The target is a VapC family toxin from a type II toxin-antitoxin system: MVEVMKCLDTYALVEIVRENPNFAQYLNQDFVITDLTLAEFYGVLLRDDSEELAELWFRKLEINAVPVDREILREAVRFRYEYRKVGISLFDAVGYVFSLKKGLIFVTGDKEFERFSNVEFRKK

The starting binder is a nanobody, numbered sequentially along its chain: QVQLQESGGGLVQAGGSLRLSCAASGNTISDLTMGWYRQAPGKEREFVAAIFPSGWTIYADSVKGRFTISRDNAKNTVYLQMNSLKPEDTAVYYCASIEFGYWGQGTQVTVSS

Folding the sequences together gives this model.
């Protein structure tokens, strides 16, 4: 069976930085992240770690980052609106809708996504 | 508990059209996000299209512009209109309630060149 490429969320990236064994193996796989996920991840490292670490990982992961066109952004906002009572972040909605449309598996630690198709739910 | 039954699959020439139906029983599906998935031999199941209770739809890039998902709540049925079919659309097509994990048994679509 052909492996489906994965799209990681910010939570998964943070757990990789923290060397969580449940997430470390993603570095040995081909994966993508959206530009929005890279931006959010950079911000999390600035807030919770250091500028040095944030810069290091930004450069390391930018080869995995892909741009998100305007149609995917619009559809992500609409998806978020359909589920507005749940509190889904814009960053996760973009990652998920991007994954759906591109035939990818969205890897997330957000419990609200566990119920959706095309999701690989991972907790620390 | 919802039971889903797909129908309308078959053999069709490339460029042709088919309309799939997904009849639901056991409960109404009007409040569910319903979708179609497909699985070709040797591949993982992939998303095709979804329709939300509001009527909003989303499509995989591979089918956008060629396939149309719709629903008829009075008949408790979801449809997939497939136009401009290509051999790469050959697969077993499954109807699903995306949020609650209900799946149908699948219907075979085969597109010949």
């Amino acid at each position: 069976m052909v492996e489906v490429m994965k799209c990681l969320d910010t939570y998964a990236l943070v757990e990789i930085v923290r060397e969580n064994p449940n997430f470390a193996q993603y570095l040995n796989q081909d994966f993508v992240i959206t530009d929005l996920t890279l931006a959010e991840f950079y911000g999390v490292l600035l807030r919770d770690d250091s500028e040095e670490l944030a810069e290091l990982w930004f450069r390391k992961l930018e080869i995995n980052a892909v741009p998100v066109d305007r149609e995917i952004l619009r559809e992500a906002v609409r998806f978020r609106y359909e589920y507005r009572k749940v509190g889904i972040s814009l960053f996760d909605a973009v990652g998920y809708v991007f994954s759906l449309k591109k035939g990818l598996i969205f890897v997330t630690g957000d419990k609200e996504f566990e119920r959706f198709s095309n999701v690989e739910f991972r907790k620390k | 508990q919802v039971q889903l039954q797909e129908s309308g699959g078959g053999l069709v020439q490339a460029g042709g059209s088919l309309r799939l139906s997904c009849a639901a029983s056991g409960n109404t599906i009007s409040d569910l996000t319903m979708g179609w998935y497909r699985q070709a031999p040797g591949k993982e199941r992939e998303f095709v299209a979804a329709i939300f209770p509001s009527g909003w739809t989303i499509y995989a890039d591979s089918v956008k512009g060629r396939f149309t998902i719709s629903r008829d709540n009075a008949k408790n049925t979801v449809y997939l209109q497939m136009n401009s079919l290509k051999p790469e659309d050959t697969a077993v097509y499954y109807c699903a309630s995306i949020e609650f994990g209900y799946w149908g048994q699948g219907t075979q679509v085969t597109v010949s060149s």

The site combines helical target residues, including R78, F79, E82, Y83 and K101, with a loop carrying R115, F116 and S117. All structures and outcomes here are computed, not measured. Each variant is compared with the current lead, initially the starting binder, and mutations are always in the binder.

What does S to Y at position 54 do? This CDR2 serine hydrogen-bonds to target E82. The mutation is predicted to diminish binding sharply. No reliable pose emerges; the ring may be too large to preserve the serine's close polar contact.

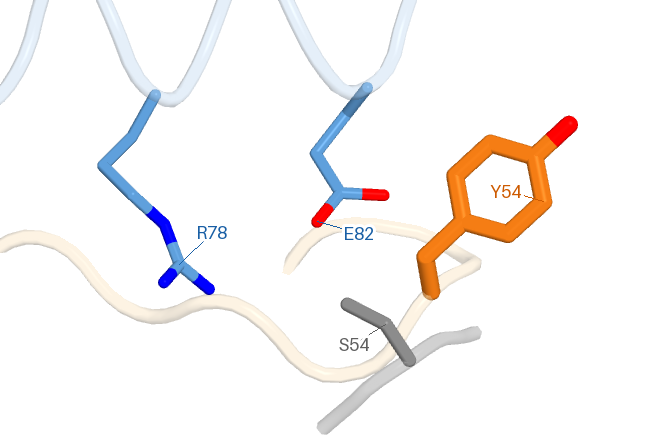
S to Y at position 54 near target R78 and E82, with the old side chain gray, the new one orange and target residues blue. Only one of the repeated predictions is pictured each time, with dashes for its possible hydrogen bonds; the text follows the consensus of the predictions, so the two can differ.

What about I to E at position 58, I to V at 98 and E to Q at 99? In CDR2, I58 rests against target V97 and K101. In CDR3, I98 grazes the target loop, while E99 hydrogen-bonds to target Y83 and meets F116. Predicted binding drops steeply. The binder cannot be placed reliably, and no single mutation can be blamed.

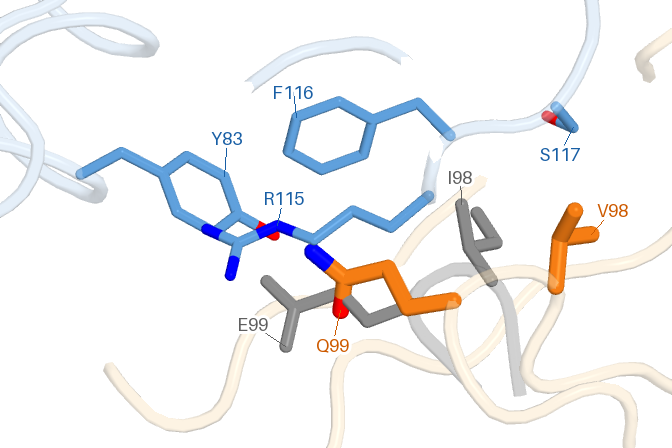
Mutations at 98 and 99 near target Y83, R115, F116 and S117, overlaid on the lead's pose.

How do D to G at position 31, W to L at 56 and I to L at 98 fare? D31 in CDR1 has no lasting contact, W56 in CDR2 covers target E75, R78, F79 and E82, and I98 skims the loop. The trio is predicted to diminish binding greatly. The pose is uncertain, though losing the broad aromatic face at 56 could contribute.

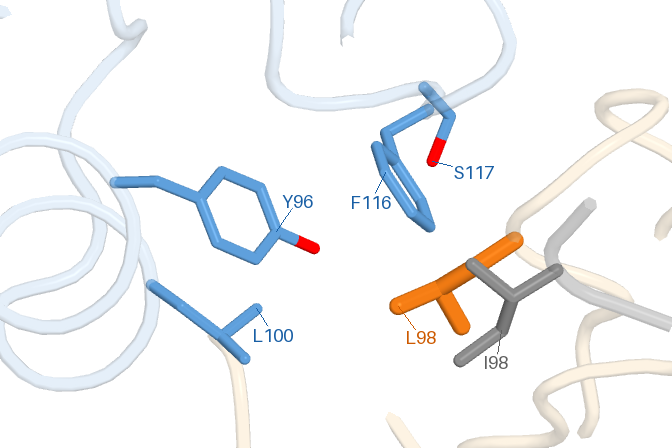
I to L at position 98 near target Y96, L100, F116 and S117.

What follows from F to M at position 52, I to H at 58 and E to Y at 99? F52 in CDR2 lies against target F79, E82 and Y83, I58 meets V97 and K101, and E99 bonds to Y83. Computed binding falls heavily. With no dependable pose, the three effects cannot be separated.

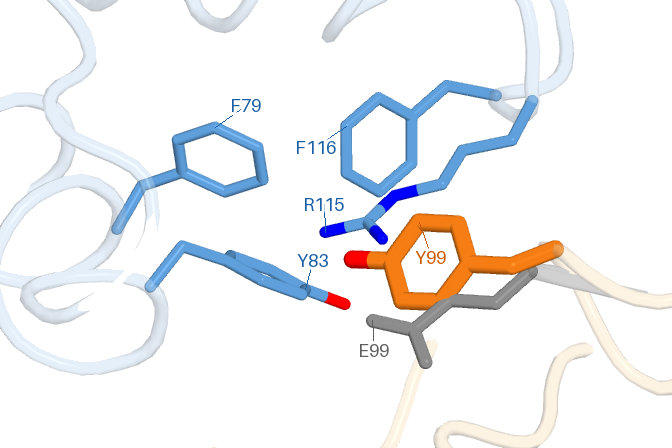
E to Y at position 99 near target F79, Y83, R115 and F116, overlaid on the lead's pose.

What does I to K at position 58 do alone? The isoleucine touches target V97 and K101. Lysine is predicted to diminish binding severely. No convincing pose forms. Since glutamate and histidine also appear in weaker variants, losing a nonpolar contact is a likelier common cause than charge repulsion.

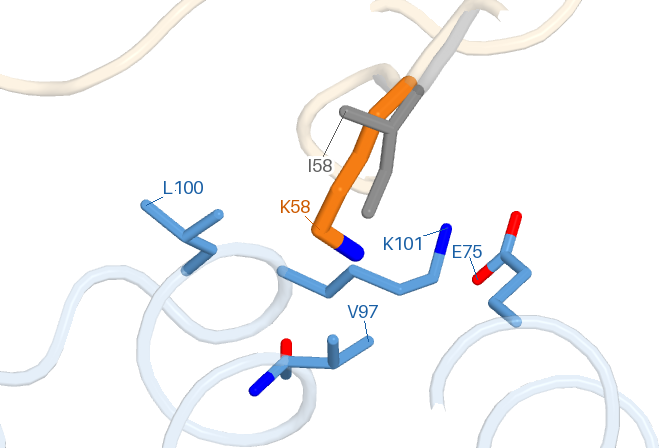
I to K at position 58 near target E75, V97, L100 and K101, overlaid on the lead's pose.

How about F to W at position 52, W to D at 56 and I to L at 98? F52 and W56 share target F79 and E82, while I98 brushes the loop. Together they are predicted to diminish binding. W52 loses target Y83, L98 stays peripheral, and D56 forms a salt bridge with target R78 but gives up its other contacts. Binder Y37 also loses its hydrogen bond to target S117. The new charge pair apparently cannot offset the losses.

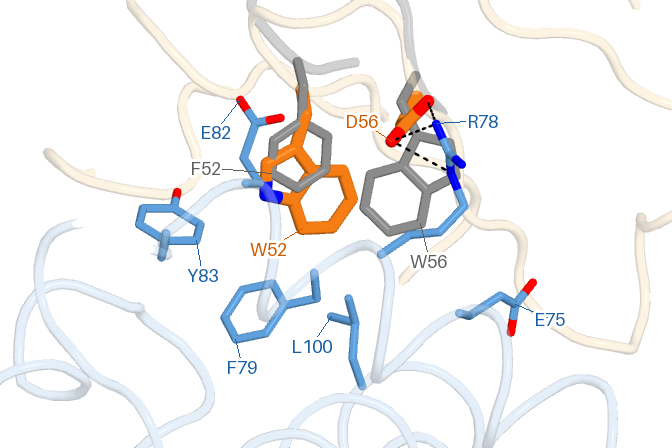
Mutations at 52 and 56 near target E75, R78, F79, E82 and Y83.

What comes of T to F at position 33, Y to Q at 59 and E to V at 99? T33 in CDR1 and E99 both hydrogen-bond to target Y83, and the backbone of Y59 in CDR2 bonds to target K101. A large loss of binding is predicted. The pose is unresolved, but neither F33 nor V99 has a side chain that can hydrogen-bond, which may matter.

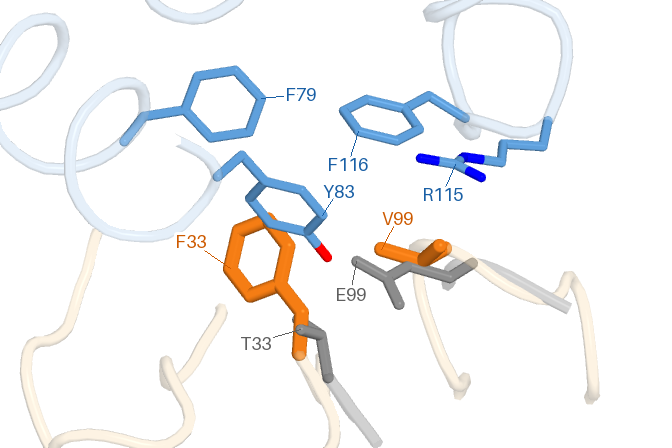
Mutations at 33 and 99 near target F79, Y83, R115 and F116.

What happens with F to S at position 52, S to N at 54 and E to D at 99? The original residues all engage target E82 or Y83. This set is predicted to diminish binding substantially. No trustworthy pose remains. Aspartate keeps the charge with less reach, but its effect is not isolated.

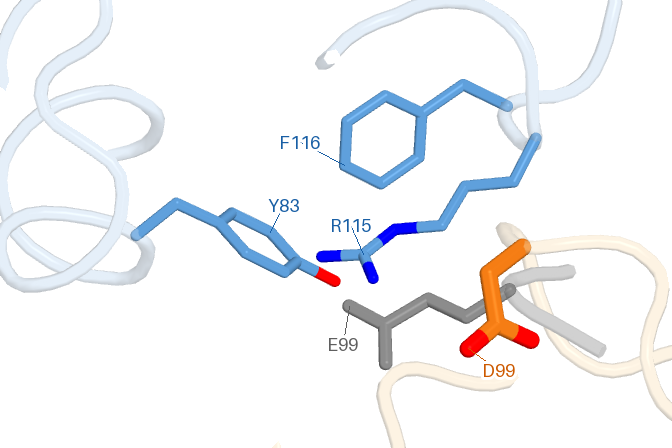
E to D at position 99 near target Y83, R115 and F116.

What does S to F at position 54 bring? The serine again starts out bonded to target E82. The model predicts diminished binding, though less severely than with tyrosine. The pose is again unreliable, and both results suggest that a bulky ring suits this spot poorly.

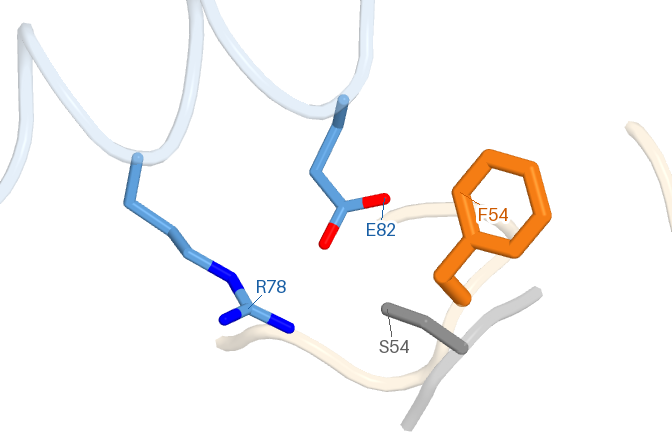
S to F at position 54 near target R78 and E82.

How does F to L at position 52 fare? The ring contacts target F79, E82 and Y83. Leucine is predicted to boost binding, and this variant becomes the current lead. L52 keeps only E82, but binder P53 and the S54 backbone now engage E82 too, while W56 trades target E75 and F79 for Y81. The smaller side chain may let CDR2 settle differently.

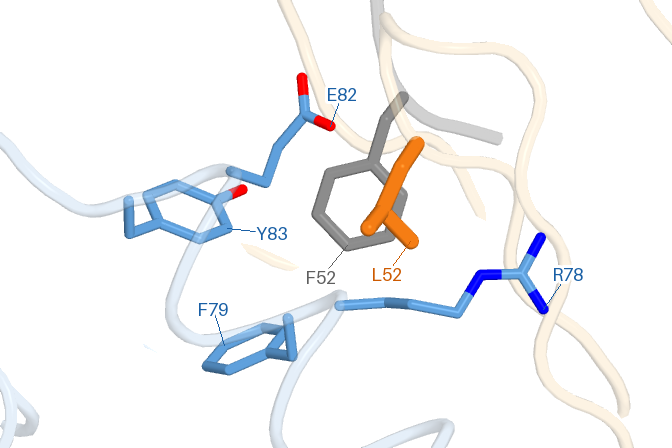
F to L at position 52 near target R78, F79, E82 and Y83.

What about W to F at position 56? In the current lead, the tryptophan lies against target R78 and Y81. Predicted binding is essentially unchanged, so the mutation is not kept. F56 meets target R74, E75 and R78, suggesting that either ring can serve along this helix.

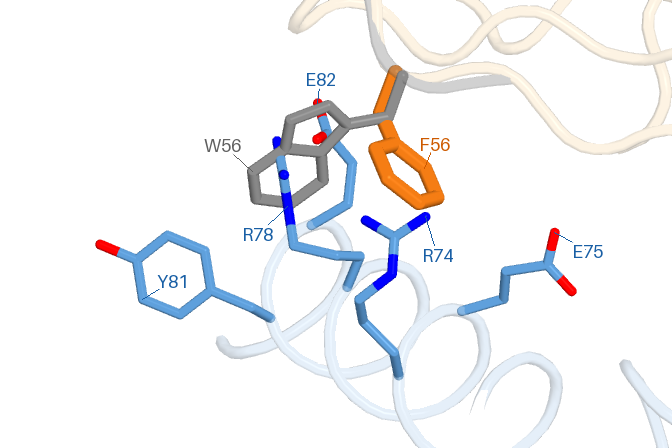
W to F at position 56 near target R74, E75, R78, Y81 and E82.

What results from T to P at position 33, L to F at 52 and W to F at 56? T33 bonds to target Y83, L52 touches E82, and W56 meets R78 and Y81. The combination is predicted to boost binding, and all three mutations pass into the current lead. P33 only grazes Y83, F52 regains F79 and Y83, F56 covers E75, R78 and F79, and binder E99 adds target R115. The two rings may fit well together, or proline may stiffen CDR1; no mutation earns the credit alone.

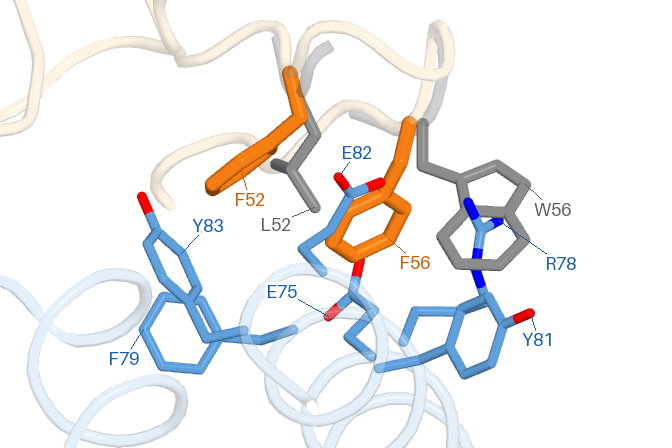
Mutations at 52 and 56 near target E75, R78, F79, Y81, E82 and Y83.

What does E to K at position 99 do? The glutamate bonds to target Y83 and nestles against R115 and F116. Reversing the charge is predicted to diminish binding drastically. No credible pose appears. Glutamate's reach and ability to accept a hydrogen bond probably both matter, and lysine may also repel R115.

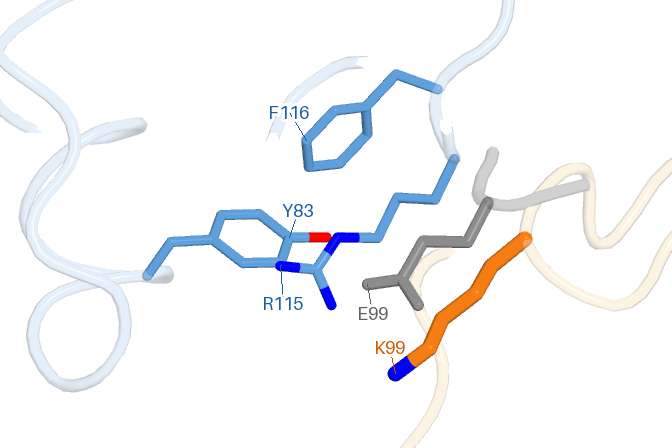
E to K at position 99 near target Y83, R115 and F116, overlaid on the lead's pose.

And I to H at position 98? In the current lead, I98 pairs backbone to backbone with target S117. Modelled binding declines sharply. H98 bonds to target Y96 and touches L100 and F116, but the S117 pairing disappears, as does the backbone bond between binder F100 and target R115. The new contacts seem to pull CDR3 out of alignment with the loop.

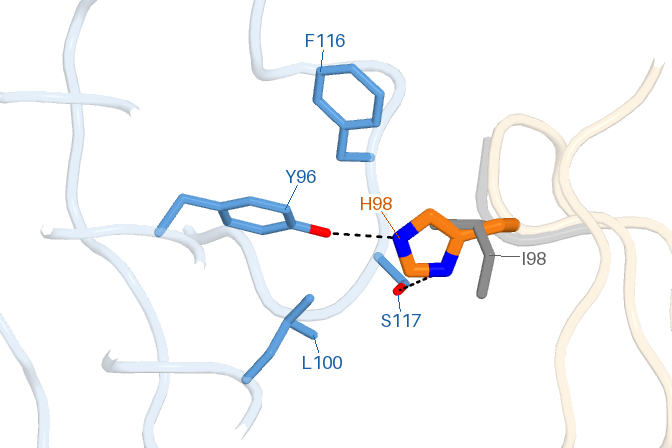
I to H at position 98 near target Y96, L100, F116 and S117.

How do P to E at position 33, F to L at 56 and F to R at 100 fare? P33 skims target Y83, F56 covers E75, R78 and F79, and F100 in CDR3 leans on R115 and bonds to its backbone. They are predicted to diminish binding considerably. E33 remains marginal, L56 loses E75, R100 makes no lasting contact, and binder I98 loses its bond to target S117. Disrupted backbone pairing is again a plausible cause.

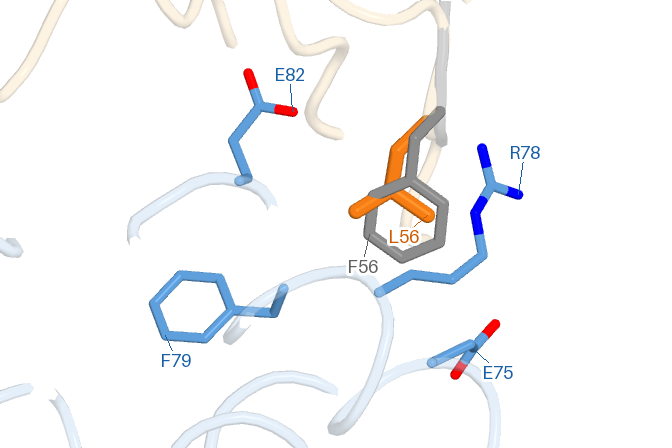
F to L at position 56 near target E75, R78, F79 and E82.

What about F to Y at position 52, S to D at 54 and I to R at 98? F52 meets target F79, E82 and Y83, S54 bonds to E82, and I98 pairs with S117. Predicted binding is far weaker. Without a reliable pose the cause is unclear, although D54 would bring a like charge toward E82.

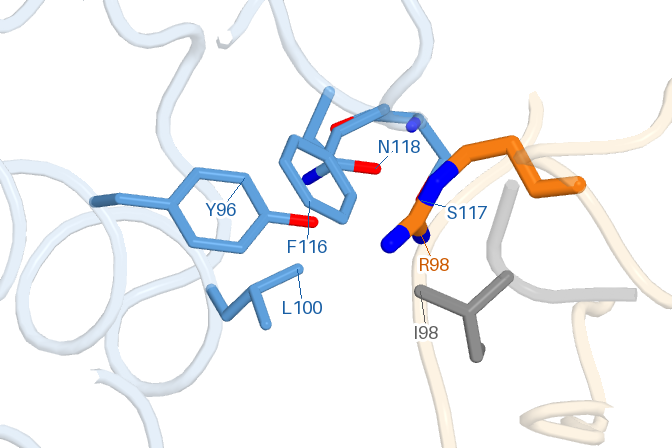
I to R at position 98 near target Y96, L100, F116, S117 and N118, overlaid on the lead's pose.

The best design overall carries T to P at position 33 and W to F at 56, with F52 restored. It has a confidently modelled interface and is predicted to bind far better than the start: QVQLQESGGGLVQAGGSLRLSCAASGNTISDLPMGWYRQAPGKEREFVAAIFPSGFTIYADSVKGRFTISRDNAKNTVYLQMNSLKPEDTAVYYCASIEFGYWGQGTQVTVSS

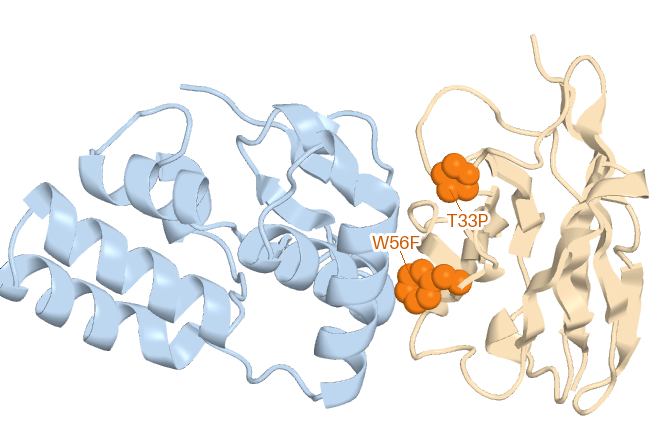
The final complex, with the target pale blue, the binder pale orange and side chains that differ from the start as orange spheres.

Against this target, the predictions favor an aromatic ring at binder position 56 along target R78, phenylalanine or leucine at 52 beside E82, a small serine at 54 bonding to E82, and nonpolar isoleucine at 58 against K101. In CDR3 they favor glutamate at 99 for target Y83, with I98 and F100 pairing through their backbones with target S117 and R115. Proline at 33 suits the best combination. Framework residues Y37, F47 and D61 support the interface at target S117, L100 and K102, respectively, though none is varied. The predictions argue against rings at 54, lysine at 58 or 99, and new side-chain contacts that cost CDR3 its backbone pairing.